# Fitting a nanobody to Enhancer of rudimentary homolog

How can a binder cover exposed hydrophobic side chains while satisfying the polar groups among them? That is the problem posed by this site on Enhancer of rudimentary homolog from Galdieria, where leucines and aromatic rings share a face of β-strands with glutamate, glutamine and lysine. All structures and outcomes here come from computation, and no affinity is measured.

The target sequence is: MGFSPVLVLVQWNRNKSSKTFYEYPSLEEALQGLCSWYENQLRQVQPHLVRIRYEANDLLHFLQQLTQLECLLYDSREGKYIPYGKEWIKQRMLGFLTRKANMK

The starting nanobody is: DVQLVESGGGLVQPGGSLRLSCAASESISGIAILAWYRQGPGEQRELVAVILASGNAGYADSVKGRFTISRDNAKNMVYLLMSNLRPEDTAVYYCNRLNERPWGQGTQVTVSS

Predicted structure:
Amino acid sequence: MGFSPVLVLVQWNRNKSSKTFYEYPSLEEALQGLCSWYENQLRQVQPHLVRIRYEANDLLHFLQQLTQLECLLYDSREGKYIPYGKEWIKQRMLGFLTRKANMK
Amino acid sequence: DVQLVESGGGLVQPGGSLRLSCAASESISGIAILAWYRQGPGEQRELVAVILASGNAGYADSVKGRFTISRDNAKNMVYLLMSNLRPEDTAVYYCNRLNERPWGQGTQVTVSS
């Protein structure tokens, strides 16, 4: 139960039964979740690789190709969720990946 | 200000179908996100399905592929079409804006053999 400030709505493939949502406690965790999903896809295609490496543009193209992708963020000032689309998500993802690359 | 009233619940056999309705007291065309929740016996309320004004939708893993949320802005209605119902779908179902209060009375769905 509990309150989730972020929901990500996604349709993973052309099959309508792939429409789902994921709940996250923060935008950063939602962005990490999308990264983890993409990495899992890569592992399934390349099961013998010990570590998965990819460029930011590879992930951004993956997100662009999804049939549906929306991020719903709770705005406490307005008391409601605000939906954001693919372009917004891609911009936030690029910033997230840049920050991760710089962190030590 | 917007009141949302659920209806259409009932007793159904496993494998059956049921369509829940949610009537709004005023226009829903400006409501960005509408949702269905459910609460089973002794359980906490859970998000089942969500639909945006664009028509994009998302479903909990437990119901995806079986349930369909839709909205009819002209009639100020939100629907939940439930197919291939299972006993674990037994719950009181609620319609609301995403994570907003207050909750309506809900509509009871009972799936029993």

Residues are numbered sequentially along each chain, without an antibody numbering scheme. Every swap is made in the binder, on the running best, which changes only when a variant is kept.

## 1. What does Leu98 to Val do?

The binder's Leu98, in CDR3, rests against the target's Leu7 and Tyr81. With valine, the design is predicted to bind worse, and the swap is dropped. No reliable pose emerges, but a shorter side chain that branches near the backbone may struggle to reach this hydrophobic patch.

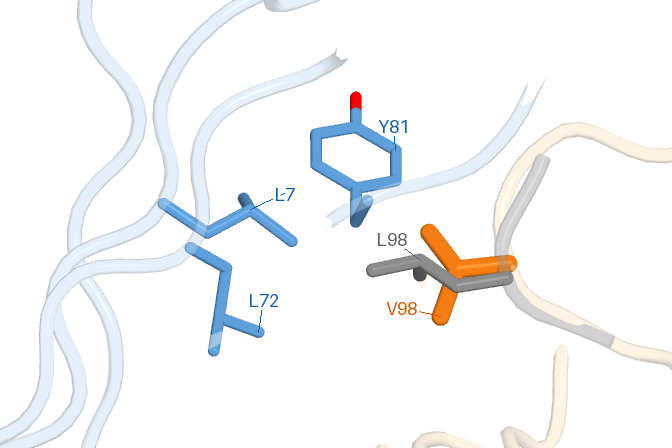
Leu98 to Val beside the target's Leu7, Leu72 and Tyr81, with the old side chain gray, the new one orange and target residues blue. Each close-up shows one of several predicted models, with close polar atoms joined by dashes; the text follows the consensus of the predictions, so the two can differ.

## 2. How does Asn56 to Gly fare?

In CDR2, Asn56 lies against the target's Gln68 and hydrogen-bonds to its Glu70. Predicted binding is worse, so asparagine stays. The variant's placement is uncertain. Glycine has no side chain to offer the carboxylate and may also loosen the loop.

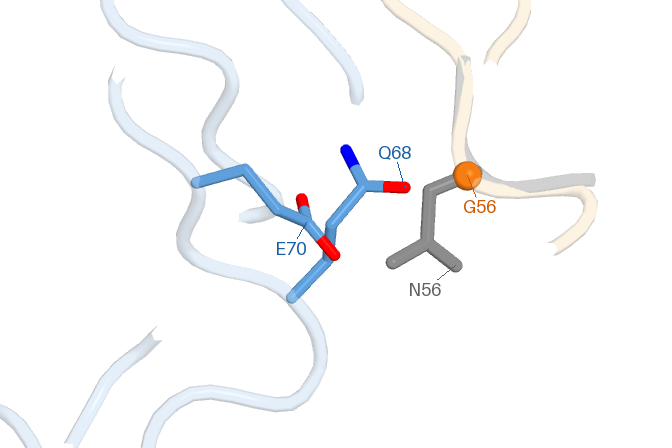
Asn56 to Gly, with the target's Gln68 and Glu70.

## 3. What comes of Ala32 to Ser, Ile33 to Leu, Leu52 to Ile and Gly58 to Ile?

In CDR1, Ala32 touches the target's Pro83, and Ile33 its Leu72 and Tyr81. In CDR2, Leu52 covers the target's Leu9, Glu70 and Leu72, while Gly58 grazes its Leu9, Thr20 and Phe21.

The combination is predicted to bind far worse and is discarded. It has no dependable pose. Isoleucine could crowd the target where glycine fits, though no single swap can be blamed.

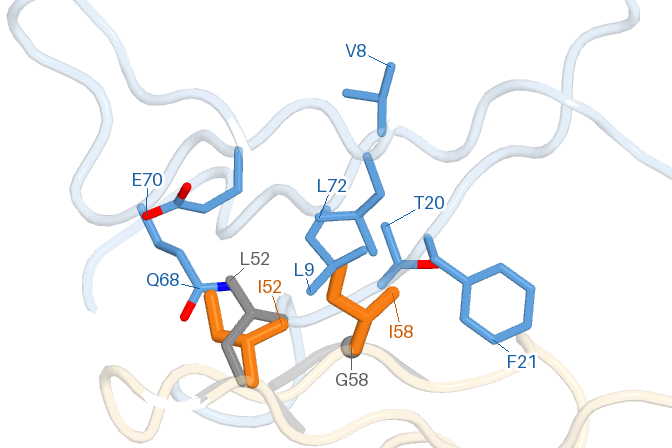
Leu52 to Ile and Gly58 to Ile, overlaid on the earlier pose near the target's Leu9, Phe21, Glu70 and Leu72.

## 4. What about Asn56 to Leu, Gly58 to Phe, Tyr59 to Arg and Leu98 to Thr?

Asn56 bonds to the target's Glu70, Gly58 skims its Leu9, Thr20 and Phe21, and Leu98 meets its Leu7 and Tyr81. Tyr59 leans on the target's Lys19 and makes backbone hydrogen bonds to its Thr20 and Phe21.

Far worse binding is predicted, and none of these swaps is kept. The complex is too uncertain to read. Losing a hydrogen-bond donor at 56 and adding a ring at 58 are both plausible costs.

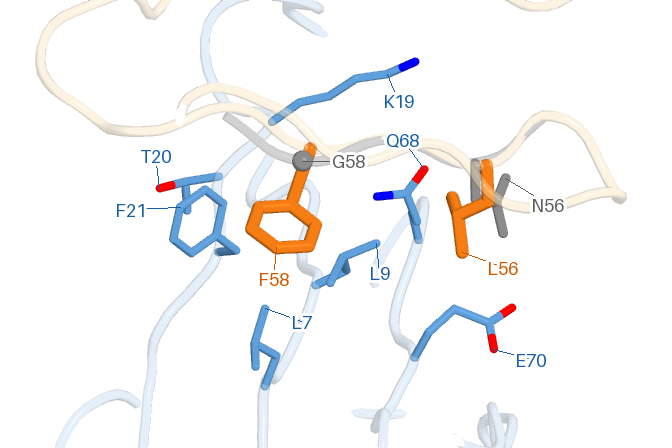
Gly58 to Phe and Asn56 to Leu, overlaid on the earlier pose near the target's Leu9, Phe21, Gln68 and Glu70.

## 5. What follows from Asn99 to Tyr?

The CDR3 residue Asn99 sits against the target's Phe3 and Tyr81. This variant is predicted to bind better and becomes the running best. Tyrosine contacts the target's Gly79 and Lys80 instead, and its broad ring probably covers more of that surface than a small amide can.

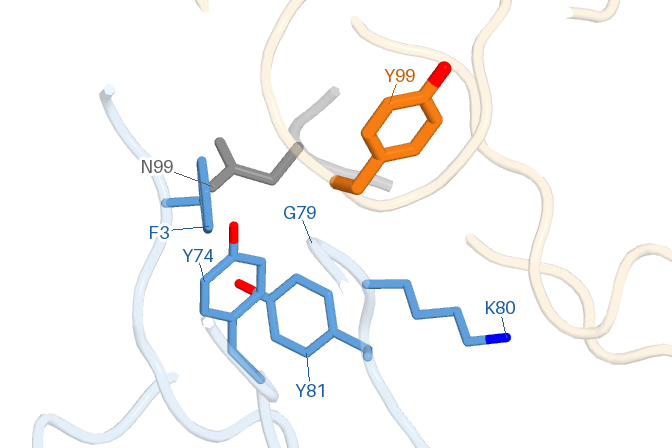
Asn99 to Tyr among the target's Phe3, Gly79, Lys80 and Tyr81.

## 6. Does Arg101 to Trp matter?

Arg101, also in CDR3, has no lasting contact with the target. The design is predicted to bind far worse, so arginine remains. No trustworthy pose results, and direct contacts do not explain the loss. The arginine may help shape the loop or supply useful charge.

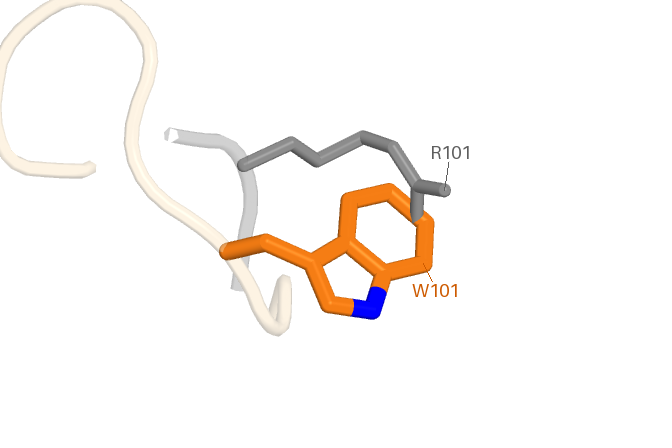
Arg101 to Trp, with no target residue close enough to draw.

## 7. What happens with Glu100 to Lys?

The binder's Glu100 only brushes the target's Phe3 and Gly79. Predicted binding improves, and Lys100 joins Tyr99 in the running best. The lysine hydrogen-bonds to the backbone of the target's Gly79. That is a likely source of the gain, since an ammonium group can donate to a backbone carbonyl and a carboxylate cannot.

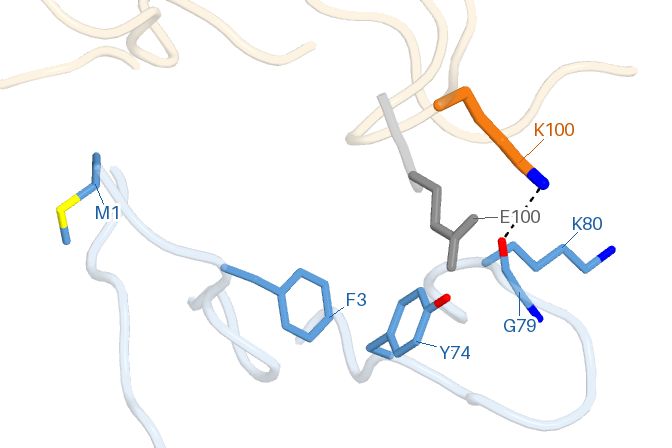
Glu100 to Lys near the target's Phe3, Tyr74, Gly79 and Lys80.

## 8. What is the effect of Ala32 to Ser?

In the running best, Ala32 no longer touches the target consistently. The variant is predicted to bind about the same, and alanine stays. Serine just reaches the target's Pro83, apparently too lightly to matter.

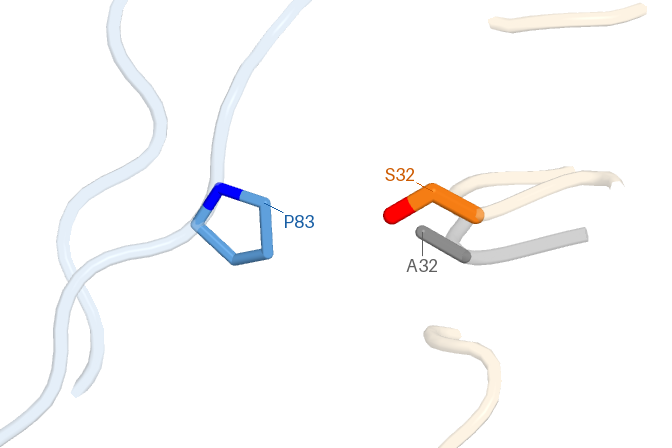
Ala32 to Ser beside the target's Pro83.

## 9. How do Gly30 to Ser, Ala32 to Ser, Leu52 to Val and Tyr99 to Asn combine?

Gly30 and Ala32 lack steady target contacts, and Leu52 spans the target's Leu9, Glu70 and Leu72. Tyr99 now lies on the target's Tyr81 and hydrogen-bonds to its Glu23.

Together the swaps are predicted to bind better, and all are carried forward. Ser30 stays clear, Ser32 settles on the target's Pro83, Val52 keeps its Glu70 and Leu72, and Asn99 grazes its Phe3. The binder's Ser54 gains a hydrogen bond to the target's Glu70, while the bonds from binder Tyr59 to target Phe21 and from binder Asp61 to target Thr20 disappear. The smaller valine may let CDR2 reseat itself, but the credit belongs to the group.

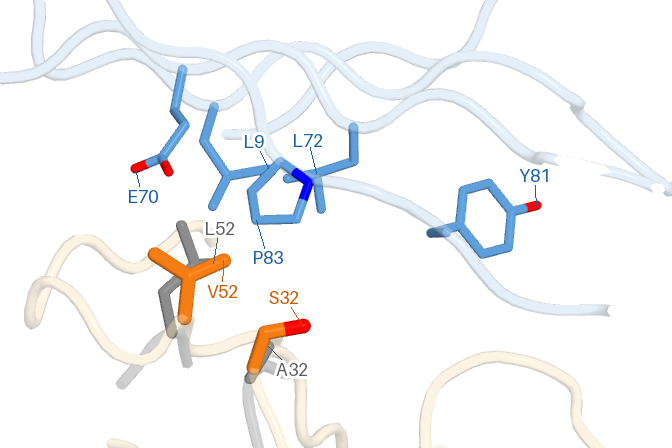
Leu52 to Val and Ala32 to Ser, with the target's Leu9, Glu70, Leu72 and Pro83.

## 10. What does Asn56 to Ser change?

Asn56 still contacts the target's Gln68 and bonds to its Glu70. Predicted binding is essentially unchanged, so asparagine is retained. Serine preserves both interactions, and the binder's Val52 picks up the target's Pro83. A hydroxyl seems able to do the amide's job, which glycine could not.

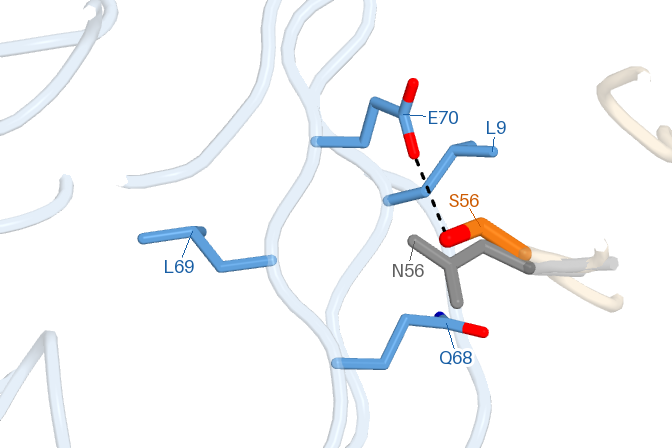
Asn56 to Ser near the target's Gln68, Leu69 and Glu70.

## 11. Where do Ile28 to Leu, Ser32 to Ala, Val52 to Leu and Leu98 to Ile lead?

Ile28 has no steady target contact. Ser32 rests on the target's Pro83, Val52 on its Glu70 and Leu72, and Leu98 on its Tyr81.

This set is predicted to bind worse and is left behind. Leu28 stays clear and Ala32 scarcely meets the target's Pro83, while Leu52 regains its Leu9 and Ile98 adds its Leu7. The binder's Asp61 bonds to the target's Thr20, and Asn99 engages the target's Phe3 and Tyr81. However, the bond from binder Ser54 to target Glu70 is lost, which may outweigh the added contacts.

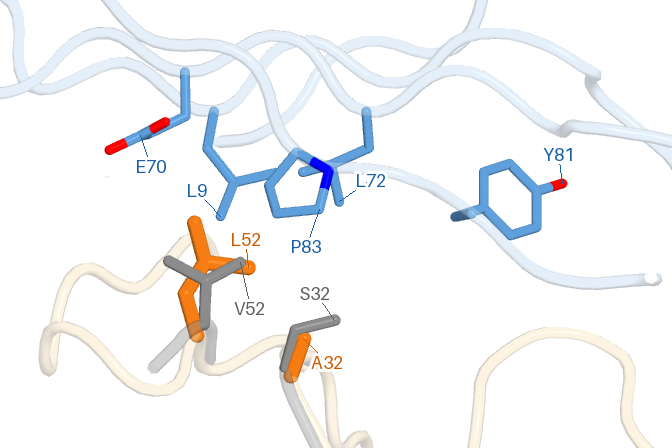
Val52 to Leu and Ser32 to Ala, with the target's Leu9, Glu70, Leu72 and Pro83.

## 12. What results from Ser54 to Lys, Ala57 to Trp, Tyr59 to Glu and Asn99 to Lys?

Ser54 bonds to the target's Glu70, and the backbone of Ala57 to its Gln68. Tyr59 holds the target's Lys19 and Thr20, while Asn99 skims its Phe3.

The prediction is far worse binding, and the running best stands. Lys54 forms a salt bridge with the target's Glu70, Trp57 takes over contact with its Lys19 from position 59, and Lys99 touches its Phe3 and Tyr74. Yet Val52 leaves the target's Glu70, and Lys100 loses its bond to the target's Gly79. The new side chains may disturb the fit of both loops.

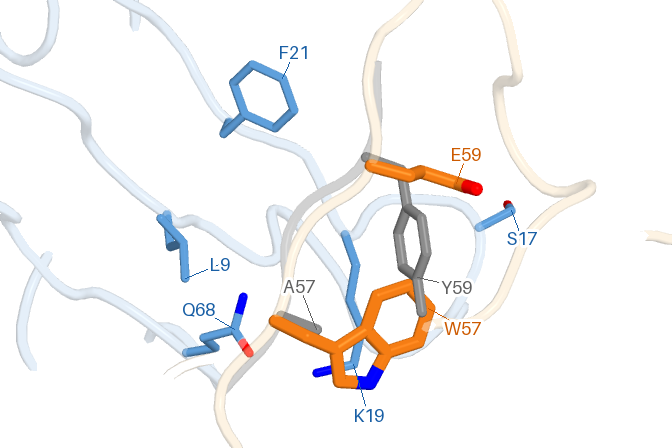
Ala57 to Trp and Tyr59 to Glu near the target's Ser17, Lys19, Phe21 and Gln68.

## 13. How does Ser32 to Gly compare?

Ser32 lies against the target's Pro83. The glycine variant is predicted to bind about as well, and serine is kept. Gly32 makes no steady contact, and the binder's Val52 slips off the target's Glu70, suggesting that neither contact contributes much alone.

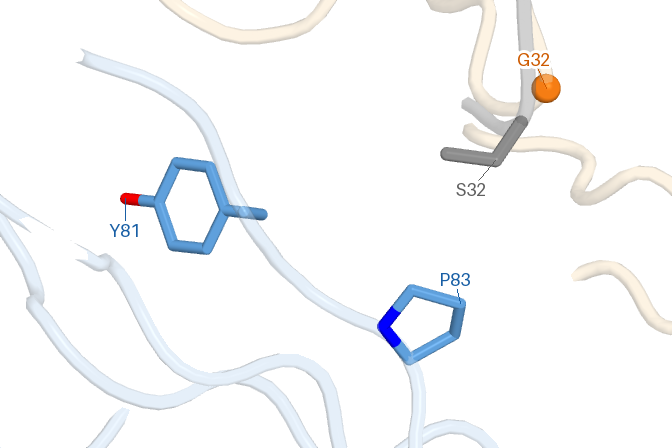
Ser32 to Gly, with the target's Tyr81 and Pro83.

## 14. What do Val52 to Gln, Gly55 to Leu, Ala57 to Val and Gly58 to Asn do?

Val52 meets the target's Glu70 and Leu72, and Ala57 bonds through its backbone to the target's Gln68. Gly55 brushes that glutamine, and Gly58 the target's Leu9, Lys19, Thr20 and Phe21.

The variant is predicted to bind far worse and is set aside. Its position cannot be modelled with confidence. Every swap enlarges a CDR2 residue, so crowding or the loss of glycine's backbone freedom could be responsible.

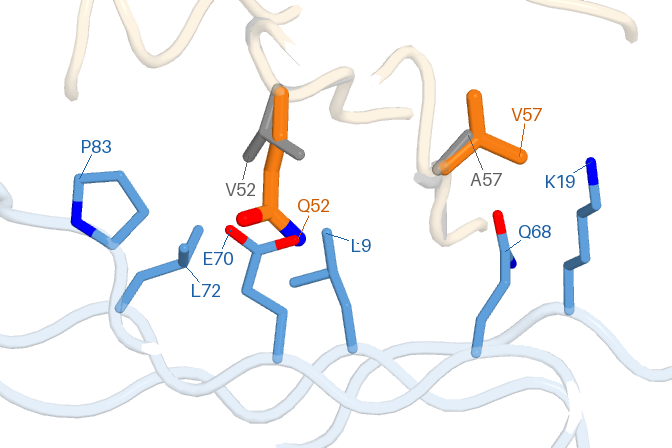
Val52 to Gln and Ala57 to Val, overlaid on the earlier pose near the target's Leu9, Gln68, Glu70 and Leu72.

## 15. What happens with Tyr59 to Arg?

Tyr59 lays its side chain on the target's Lys19 and bonds through its backbone to the target's Thr20. Predicted binding worsens, so tyrosine stays.

Arginine keeps the backbone bond, touches the target's Ser17 and hydrogen-bonds to the backbone of its Lys16 and Lys19. The binder's Asp61 regains the target's Thr20, while Val52 loses the target's Glu70. Exposed hydrogen bonds may be poor compensation for a ring lying along lysine's hydrocarbon chain, especially with like charges nearby.

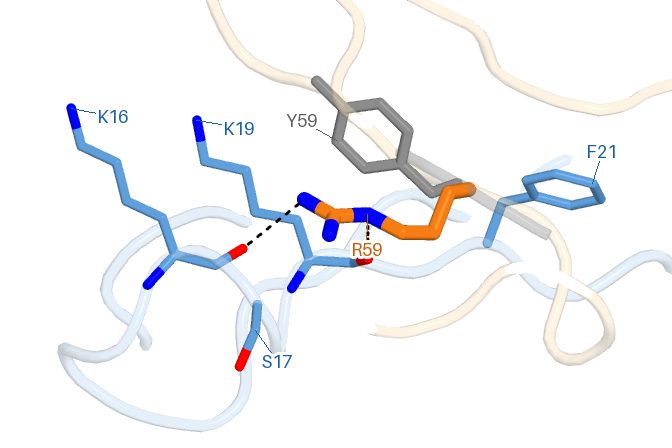
Tyr59 to Arg beside the target's Lys16, Ser17, Lys19 and Phe21.

## 16. What comes of Asn56 to Lys?

Asn56 sits on the target's Gln68 and hydrogen-bonds to its Glu70. Lysine is predicted to bind far worse and is not adopted. No convincing pose is found. Although its charge complements glutamate, lysine may be too long for a place that suits asparagine and serine.

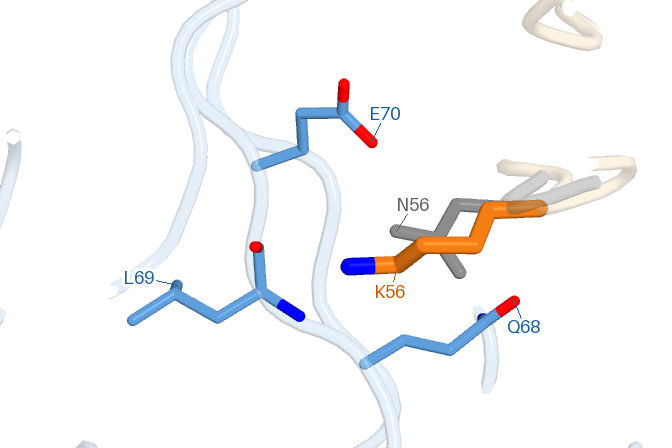
Asn56 to Lys, overlaid on the earlier pose near the target's Gln68, Leu69 and Glu70.

## What does this target want from a binder?

The overall best comes from trial 9 and carries Gly30 to Ser, Ala32 to Ser, Leu52 to Val and Glu100 to Lys. It is predicted to bind far better than the start, with a confidently modelled interface.

Its sequence is: DVQLVESGGGLVQPGGSLRLSCAASESISSISILAWYRQGPGEQRELVAVIVASGNAGYADSVKGRFTISRDNAKNMVYLLMSNLRPEDTAVYYCNRLNKRPWGQGTQVTVSS

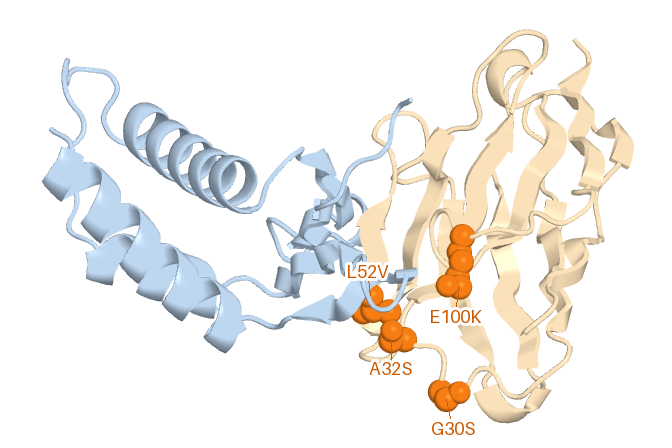
The whole final complex, with the target pale blue, the binder pale orange and side chains that differ from the start as orange spheres.

The predictions favor hydrophobic cover for the strands. The binder's Ile33, Val52 and Leu98 cover the target's Leu72 and Tyr81, while framework residues Leu47 and Ala60 meet its Phe21, and Val50 its Leu9. Valine at 52 is supported only as part of a group, and position 32 tolerates alanine, serine or glycine.

Around that patch, the predictions favor well-placed hydrogen bonds: short polar side chains at binder positions 54 and 56 for the target's Glu70, and lysine at 100 for the backbone of its Gly79. The backbones of the binder's Ala57 and Tyr59 bond to the target's Gln68 and Thr20, with the tyrosine preferred over arginine against its Lys19.

The predictions argue against valine at binder position 98, glycine or lysine at 56, and tryptophan at 101. Replacing the binder's Gly58 also looks risky, though it is tested only alongside other swaps.